# Reading a nanobody interface on a cupin domain protein

The starting design is a 119-residue nanobody (VHH) that the modelling cannot seat with confidence on its target, a cupin domain protein from Acetobacteraceae. Every structure and change in binding described here is computed, not measured.

Target sequence: MADSVRLAAADVAATPFVIPGAEGEFRIQVLNEDTARGVVTTIVHIPPGGRIPAHSHTKGAEMHYVLSGDLIDGGERLGPGAFLTHPAGMVHGPHESEGGAQVLTVQQWQSTDGDFDFHPA

Starting design: DVQLVESGGGLVQAGGSLRLSCAASGFTFSNSIMYWGRQAPGKGREWVSGIDHDGSYTAYASSVKGRFTISRDNAKNTLYLQMNNLKPEDTALYYCAKAFFGFPSSAYWGQGTQVTVSS

Here is the predicted structure of the unmutated complex.
Amino acid sequence: MADSVRLAAADVAATPFVIPGAEGEFRIQVLNEDTARGVVTTIVHIPPGGRIPAHSHTKGAEMHYVLSGDLIDGGERLGPGAFLTHPAGMVHGPHESEGGAQVLTVQQWQSTDGDFDFHPA
Amino acid sequence: DVQLVESGGGLVQAGGSLRLSCAASGFTFSNSIMYWGRQAPGKGREWVSGIDHDGSYTAYASSVKGRFTISRDNAKNTLYLQMNNLKPEDTALYYCAKAFFGFPSSAYWGQGTQVTVSS
């Protein structure tokens, strides 16, 4: 039976996050996993100088909310409080950060096999 | 259903090398991001290395970068970790993991193979 989730992000370990084609050592904190729907709520840590190449997702839209630092999305610089979403199937990015960033995501990333829904352009 | 079986561990002197293998079954290995992790006695699990589905992208913990090499053979459904210039602090149970969502926190993982590095 599923229960309510209440946690502090500071208590959630940031673990390595392998992103195909990315530059830099990305980390991820998993706040919630809805495995039945393939939806994951995370905080992604973009290292200083980090870069995720242009890509698309097929399972759902991408949502980001900048918690700290700078997120450069397709050349547009976004600071804390900025929100963006990209529709499923749309090629977007690259995502970059000069000083590093923490970005909250809620995203449908999964097949039922747990495969990562990330398609480089 | 998912089965991961590690092998290749053993006792080795500092400065030596070992090659670990992980035989995978019960899933489409060639579509999966794979990881190596380790757990030293009395410590929590530590991420070591990760590799994307075709091996074109790899990542390493700073403590092993330059000494360890992750690779895969999708035709043999096998994941590898080449460990060179081993140090006593590399002593641990090493395990492979199939990631969910591109990270190890919800992964299936094996029972592990012991690596012991003597000084």

Each candidate edits the incumbent, the best design so far, and is compared with it. Residues are numbered sequentially along each chain, not by an antibody scheme.

## 1. D52K

Is the interaction with the target likely to be reinforced by D52K?

Prediction: No, it is likely undermined. The edit reverses a charge in the binder's CDR2 and lengthens the side chain. Neither design has a reliable placement, so contacts cannot explain why the start remains the incumbent.

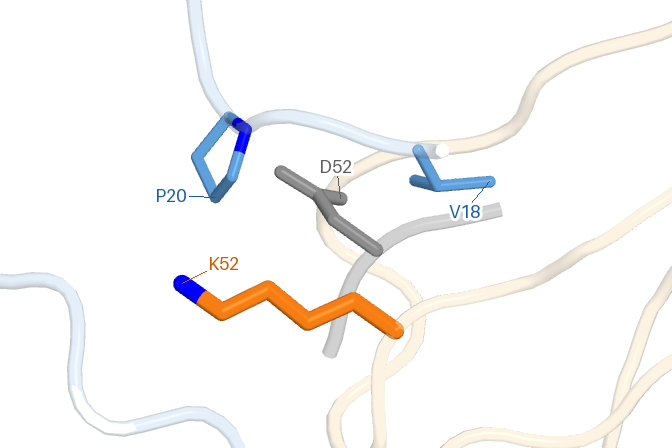
D52K near target V18 and P20, with the old side chain gray, the new one orange and target residues blue. Here and below, any dashes link polar atoms that lie close in one sampled model; a bond that most other predictions lack is treated as absent in the text.

## 2. Y57F

Would swapping the incumbent for the Y57F variant improve our hit against the target?

Prediction: No, a setback is expected. This CDR2 edit keeps the aromatic ring and removes its hydroxyl. With both poses uncertain, the loss cannot be traced to a particular hydrogen bond.

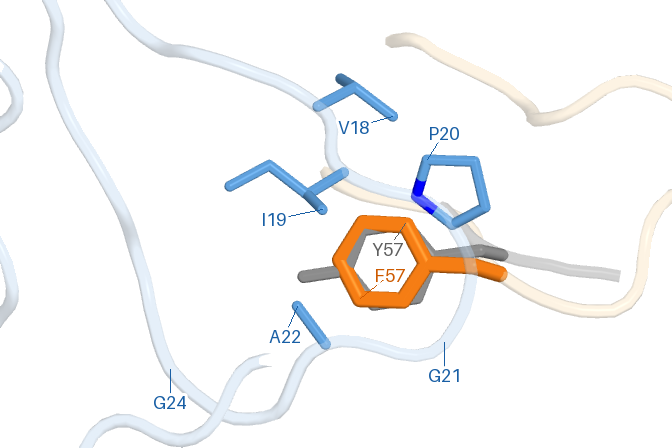
Y57F beside target V18 through A22 and G24.

## 3. I33Y

Does the I33Y variant retain less affinity for the target than the incumbent?

Prediction: Yes, its computed affinity is lower. A branched aliphatic side chain in CDR1 becomes a larger ring with a polar tip. Bulk may be the difficulty, though neither design docks clearly enough to tell.

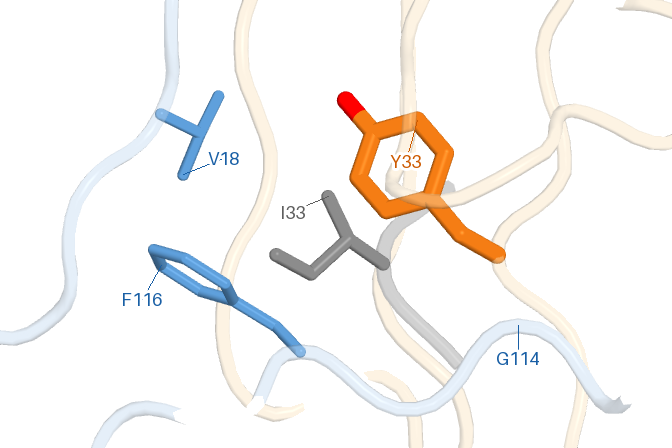
I33Y with target V18, G114 and F116.

## 4. H53Y and F100R

Can I order H53Y with F100R without worrying about losing binding?

Prediction: Yes, modelled binding improves. The nanobody now takes a definite pose, with Y53 in CDR2 resting against target P20, a common pairing of aromatic ring and proline. In CDR3, the positively charged R100 only grazes target T35 and D115. Neither edit is tested alone, so the credit cannot be divided. Both carry forward.

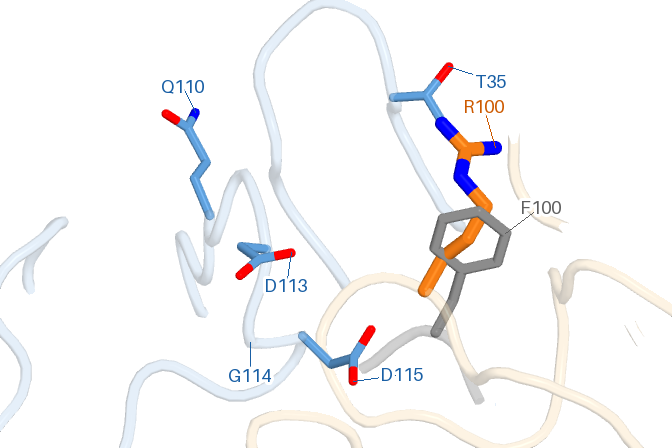
F100R with target T35, Q110 and D113 through D115.

## 5. I33H

True or false: compared with the incumbent, I33H changes binding very little.

Prediction: False; computed binding deteriorates sharply. The incumbent's I33 lies against target V18 and F116, both hydrophobic loop residues. With histidine, the pose becomes uncertain. A polar ring probably fits this greasy patch less well than isoleucine, which stays.

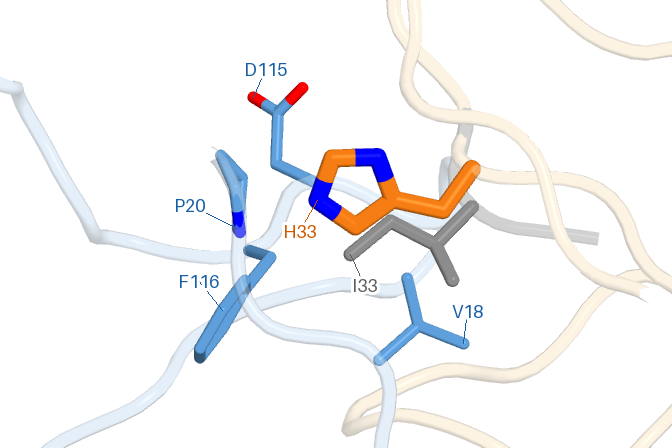
I33H among target V18, P20, D115 and F116.

## 6. Y57W

Is Y57W likely to strengthen the interaction with the target?

Prediction: No, it is expected to weaken it. Binder Y57 contacts target V18, I19 and A22 and hydrogen-bonds to the backbone of G24. The tryptophan variant has no dependable placement, perhaps because its double ring is too large to settle along this loop.

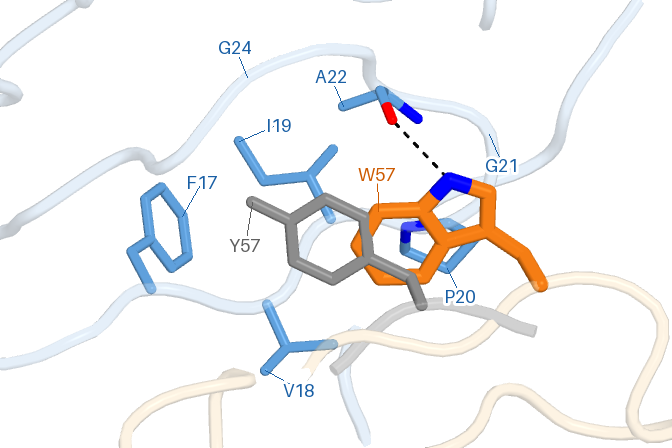
Y57W alongside target F17 through A22 and G24.

## 7. Y57V

Would replacing the incumbent with the Y57V variant give us a better hit?

Prediction: Yes, an improvement is expected. Valine gives up tyrosine's hydrogen bond to target G24 and its packing on I19 and A22, and sits against V18 and P20. Binder I33 also gains contact with target P20. A compact hydrophobic side chain seems to suit this loop better than a ring. Y57V joins the incumbent.

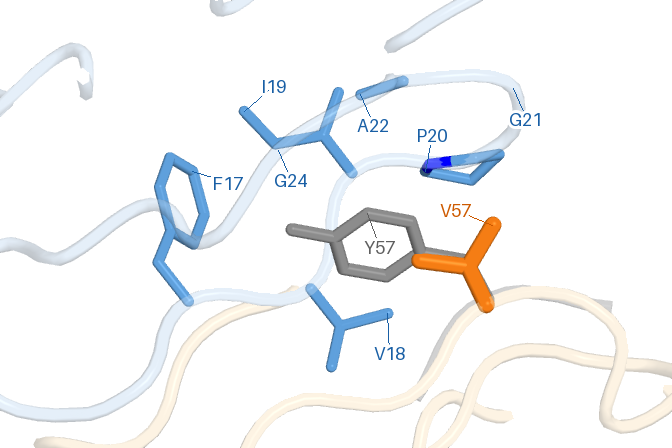
Y57V alongside target F17 through A22 and G24.

## 8. D52N and Y53W

Does the variant with D52N and Y53W hold less affinity than the incumbent?

Prediction: Yes, far less in the model. Binder D52 only skims target V18 and P20, while binder Y53 leans on that proline. Neutralizing the acid and enlarging the ring leaves the pose unresolved, and either change could be responsible.

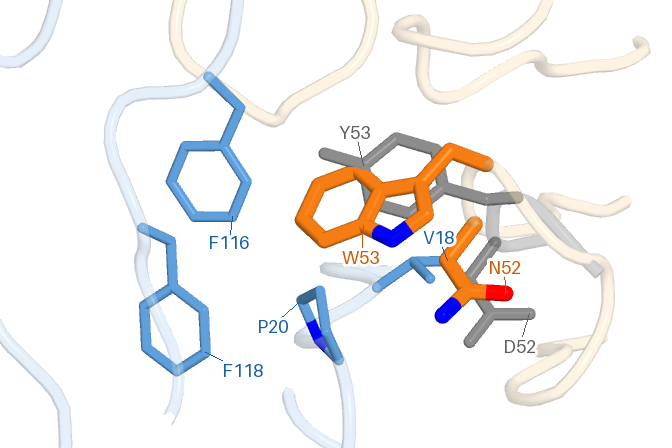
D52N and Y53W with target V18, P20, F116 and F118.

## 9. Y35K and R100H

Can I make Y35K and R100H together without sacrificing binding?

Prediction: No, binding is expected to drop steeply. Y35 in the binder's CDR1 both packs against target V18 and hydrogen-bonds to its backbone, while binder R100 merely brushes target T35 and G114. The variant cannot be placed reliably. Trading a well-seated ring for a flexible, charged lysine is a plausible cause, but R100H may contribute.

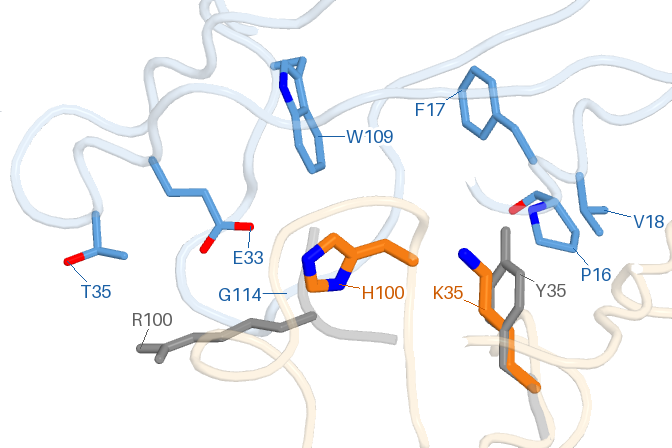
Y35K and R100H laid onto the earlier design's pose, near target V18, T35, W109 and G114.

## 10. F103L

True or false: F103L leaves binding much as it is in the incumbent.

Prediction: False; modelled binding declines. F103 in the binder's CDR3 reaches a hydrophobic cluster of target F17, I28, V30, V40 and W109. Leucine keeps only V40, and binder F101 loses touch with target T35. The cluster appears to need the breadth of an aromatic ring as well as its hydrophobicity.

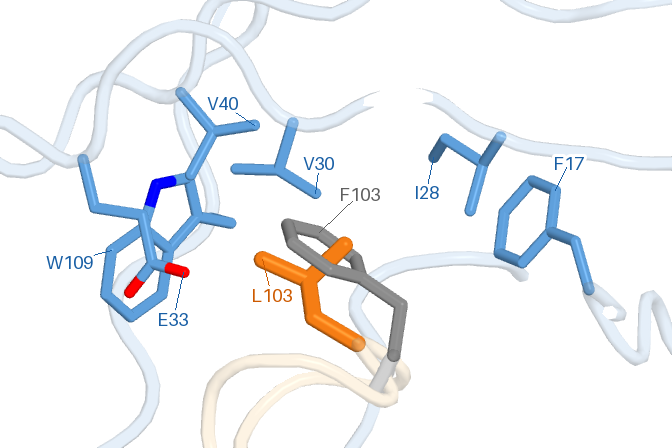
F103L among target F17, I28, V30, V40 and W109.

## 11. D52S and S105G

Are D52S and S105G likely to reinforce the interaction?

Prediction: No, they likely undermine it severely. Binder D52 has only glancing contact with target V18 and P20, whereas S105 in CDR3 meets target V30 and hydrogen-bonds to E33. The variant has no clear pose. Glycine removes a hydroxyl and loosens the backbone, which could explain the loss, although shortening D52 may matter too.

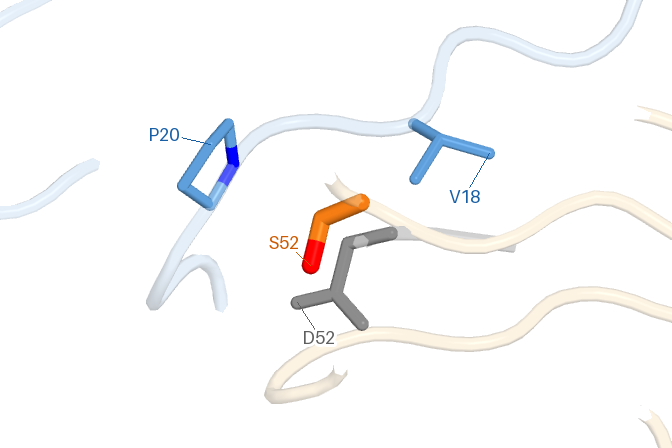
D52S near target V18 and P20.

## 12. F101G

Would trading the incumbent for the F101G variant improve our hit?

Prediction: Yes, it is a computed improvement. F101 in the binder's CDR3 lies against target T35, W109 and Q110. Glycine sheds those contacts but preserves the backbone-to-backbone hydrogen bond with target G114. Meanwhile, binder R100, F103 and P104 gain packing on target W109, Q107 and F17, respectively. Removing the ring may let the rest of the loop seat more closely. F101G carries forward.

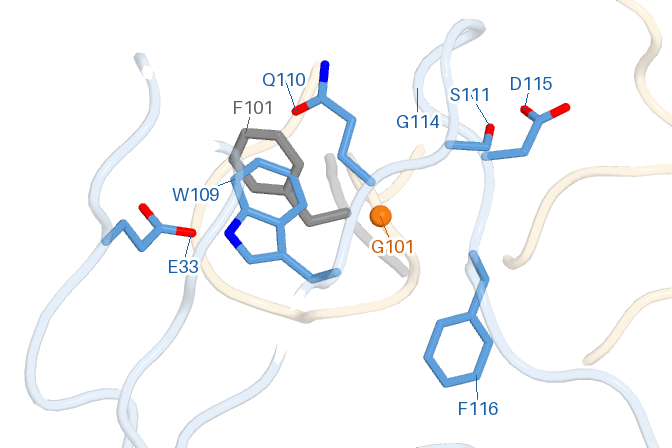
F101G with target W109, Q110 and G114.

## 13. D52H and Y53F

Does the variant carrying D52H and Y53F retain less affinity than the incumbent?

Prediction: Yes, its expected affinity is much lower. Binder D52 sits at the fringe of target V18, P20 and G21, and binder Y53 rests on the proline. With a ring replacing the acid and the tyrosine hydroxyl gone, no trustworthy pose remains. These modest contacts do not explain so large a loss.

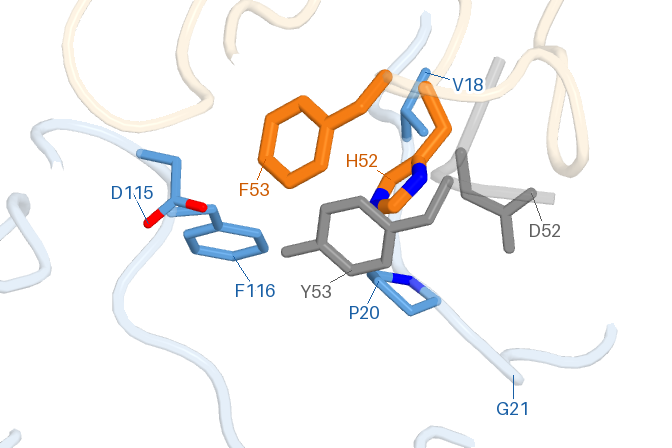
D52H and Y53F near target V18, P20, G21 and F116.

## 14. Y35F and S106V

Can I order Y35F with S106V and expect to keep binding?

Prediction: No, computed binding falls a long way. Binder F35 keeps neither tyrosine's hydrogen bond nor its packing with target V18. In CDR3, V106 loses serine's faint contact with target E33.

The wider interface also shifts. Binder W47 moves from target T15 to P16, while binder A59 and Y60 release target P16 and R27. New hydrogen bonds from binder Y53 and K98 to the target backbone at F116 and D113 do not compensate. The Y35 hydroxyl may hold the nanobody in register, but this paired change cannot prove it.

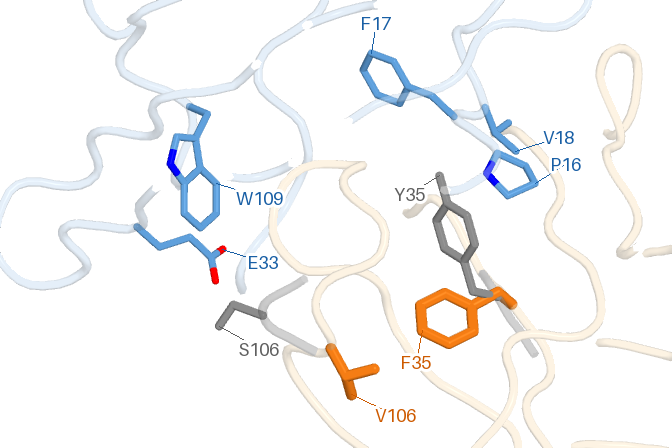
Y35F and S106V with target P16, F17, V18 and E33.

## 15. N31K and S105Y

True or false: N31K with S105Y makes little difference to binding.

Prediction: False; modelled binding worsens. In CDR1, K31 scarcely reaches target D115, just like the asparagine it replaces, so its charge earns no salt bridge. Binder Y105 keeps serine's links to target V30 and E33 and adds packing on E33 and V40. However, binder V57, F103 and P104 lose target G21, Q107 and F17, respectively. Local gains may come at the expense of the overall fit, though neither edit is isolated.

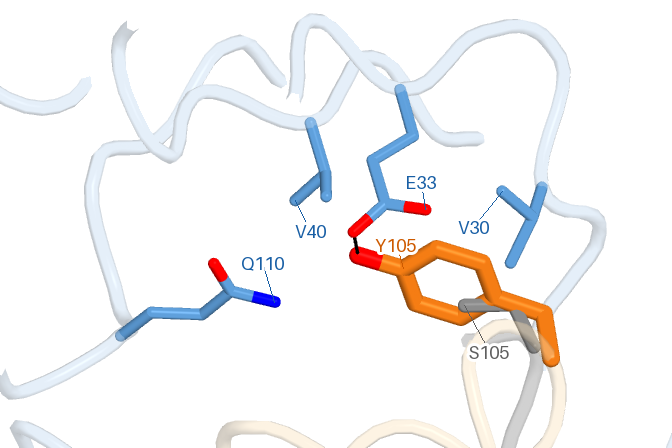
S105Y with target V30, E33, V40 and Q110.

## 16. G101I

Is the interaction likely to be reinforced by G101I?

Prediction: No, it is likely weakened. Isoleucine packs against target V40 and W109, and the backbone hydrogen bond to target G114 passes to binder R100. Binder K98 gains a bond to the backbone of target D113, but binder V57 and F103 lose target G21 and Q107. A side chain here seems to displace contacts elsewhere, so glycine stays.

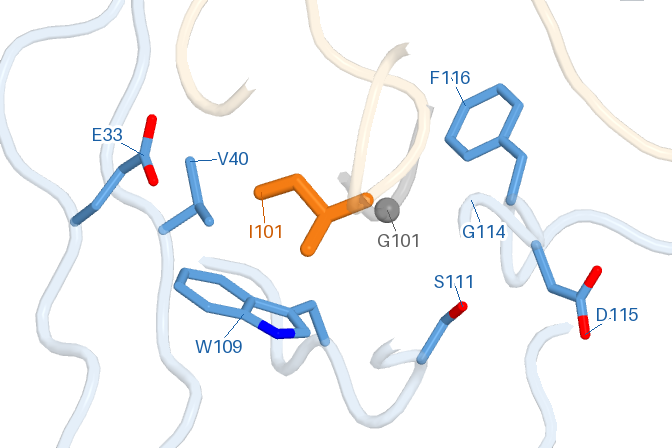
G101I among target V40, W109 and G114.

## 17. G101Y

Would the G101Y variant be a better hit than the incumbent?

Prediction: No, a major setback is expected. Tyrosine keeps the backbone bond to target G114 and adds packing on T35, W109 and G114. Yet binder R100, F103 and P104 lose the very contacts they gain with F101G. This supports the inference that bulk at position 101 keeps its neighbours from seating.

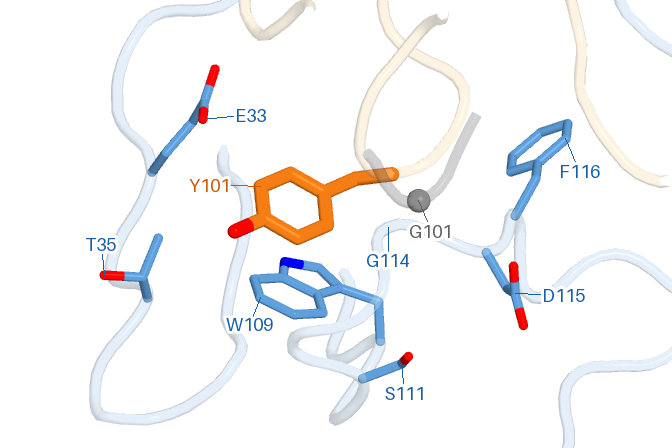
G101Y among target T35, W109 and G114.

## 18. I33W

Does the I33W variant keep less affinity than the incumbent?

Prediction: Yes, its modelled affinity is far lower. Binder I33 nestles against target V18, P20 and F116, whereas the tryptophan variant finds no convincing placement. Tyrosine, histidine and tryptophan all fare worse here, suggesting a space shaped for a branched aliphatic side chain.

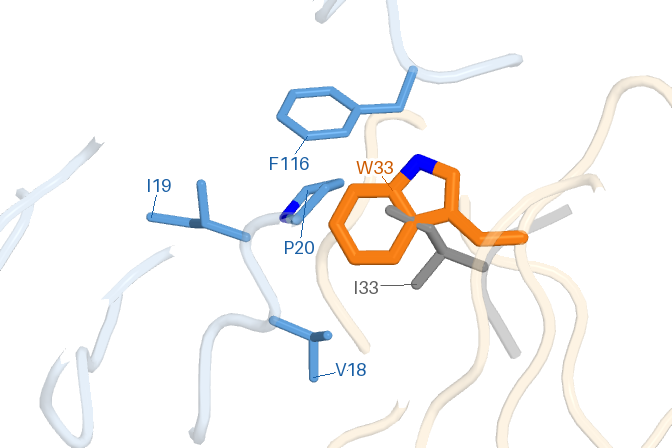
I33W with target V18, I19, P20 and F116.

## What this target wants from a binder

The best design in the series carries H53Y, Y57V, F100R and F101G. Its predicted binding is far better than the start's, and its interface is modelled with confidence.

Final design: DVQLVESGGGLVQAGGSLRLSCAASGFTFSNSIMYWGRQAPGKGREWVSGIDYDGSVTAYASSVKGRFTISRDNAKNTLYLQMNNLKPEDTALYYCAKARGGFPSSAYWGQGTQVTVSS

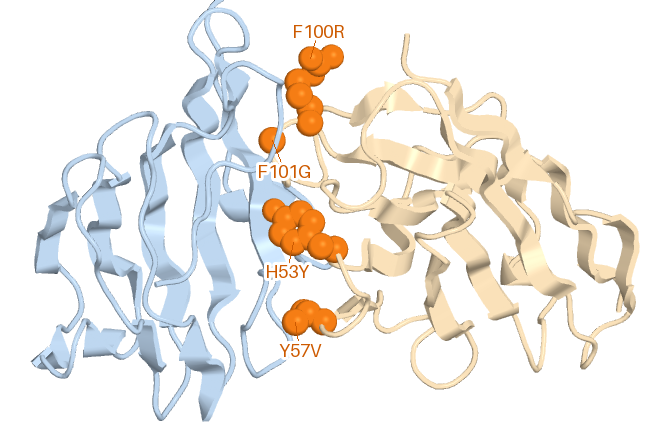
The whole final complex, with the target pale blue, the binder pale orange and side chains that differ from the start as orange spheres.

Along the target loop around V18 and P20, the predictions favor compact hydrophobic side chains at binder I33 and V57. They also favor designs with Y35, which bonds to the loop's backbone, and Y53, which rests on its proline. Support for these tyrosines, and for keeping binder D52 and S105, comes only from paired edits.

In CDR3, the predictions favor an aromatic F103 against target F17, I28, V40, Q107, W109 and F116. Glycine at binder position 101 bonds to target G114 and appears to leave room for binder R100, F103 and P104 to pack, while the small, polar S105 bonds to target E33. Binder K65 and K98 add modelled salt bridges to target E25 and D115, though no candidate tests them.

On the binder, the predictions argue against rings at 33 and 57, bulk at 101, and shrinking F103 to leucine. They favor side chains that let the whole interface settle, even when a larger one would touch more of the target by itself.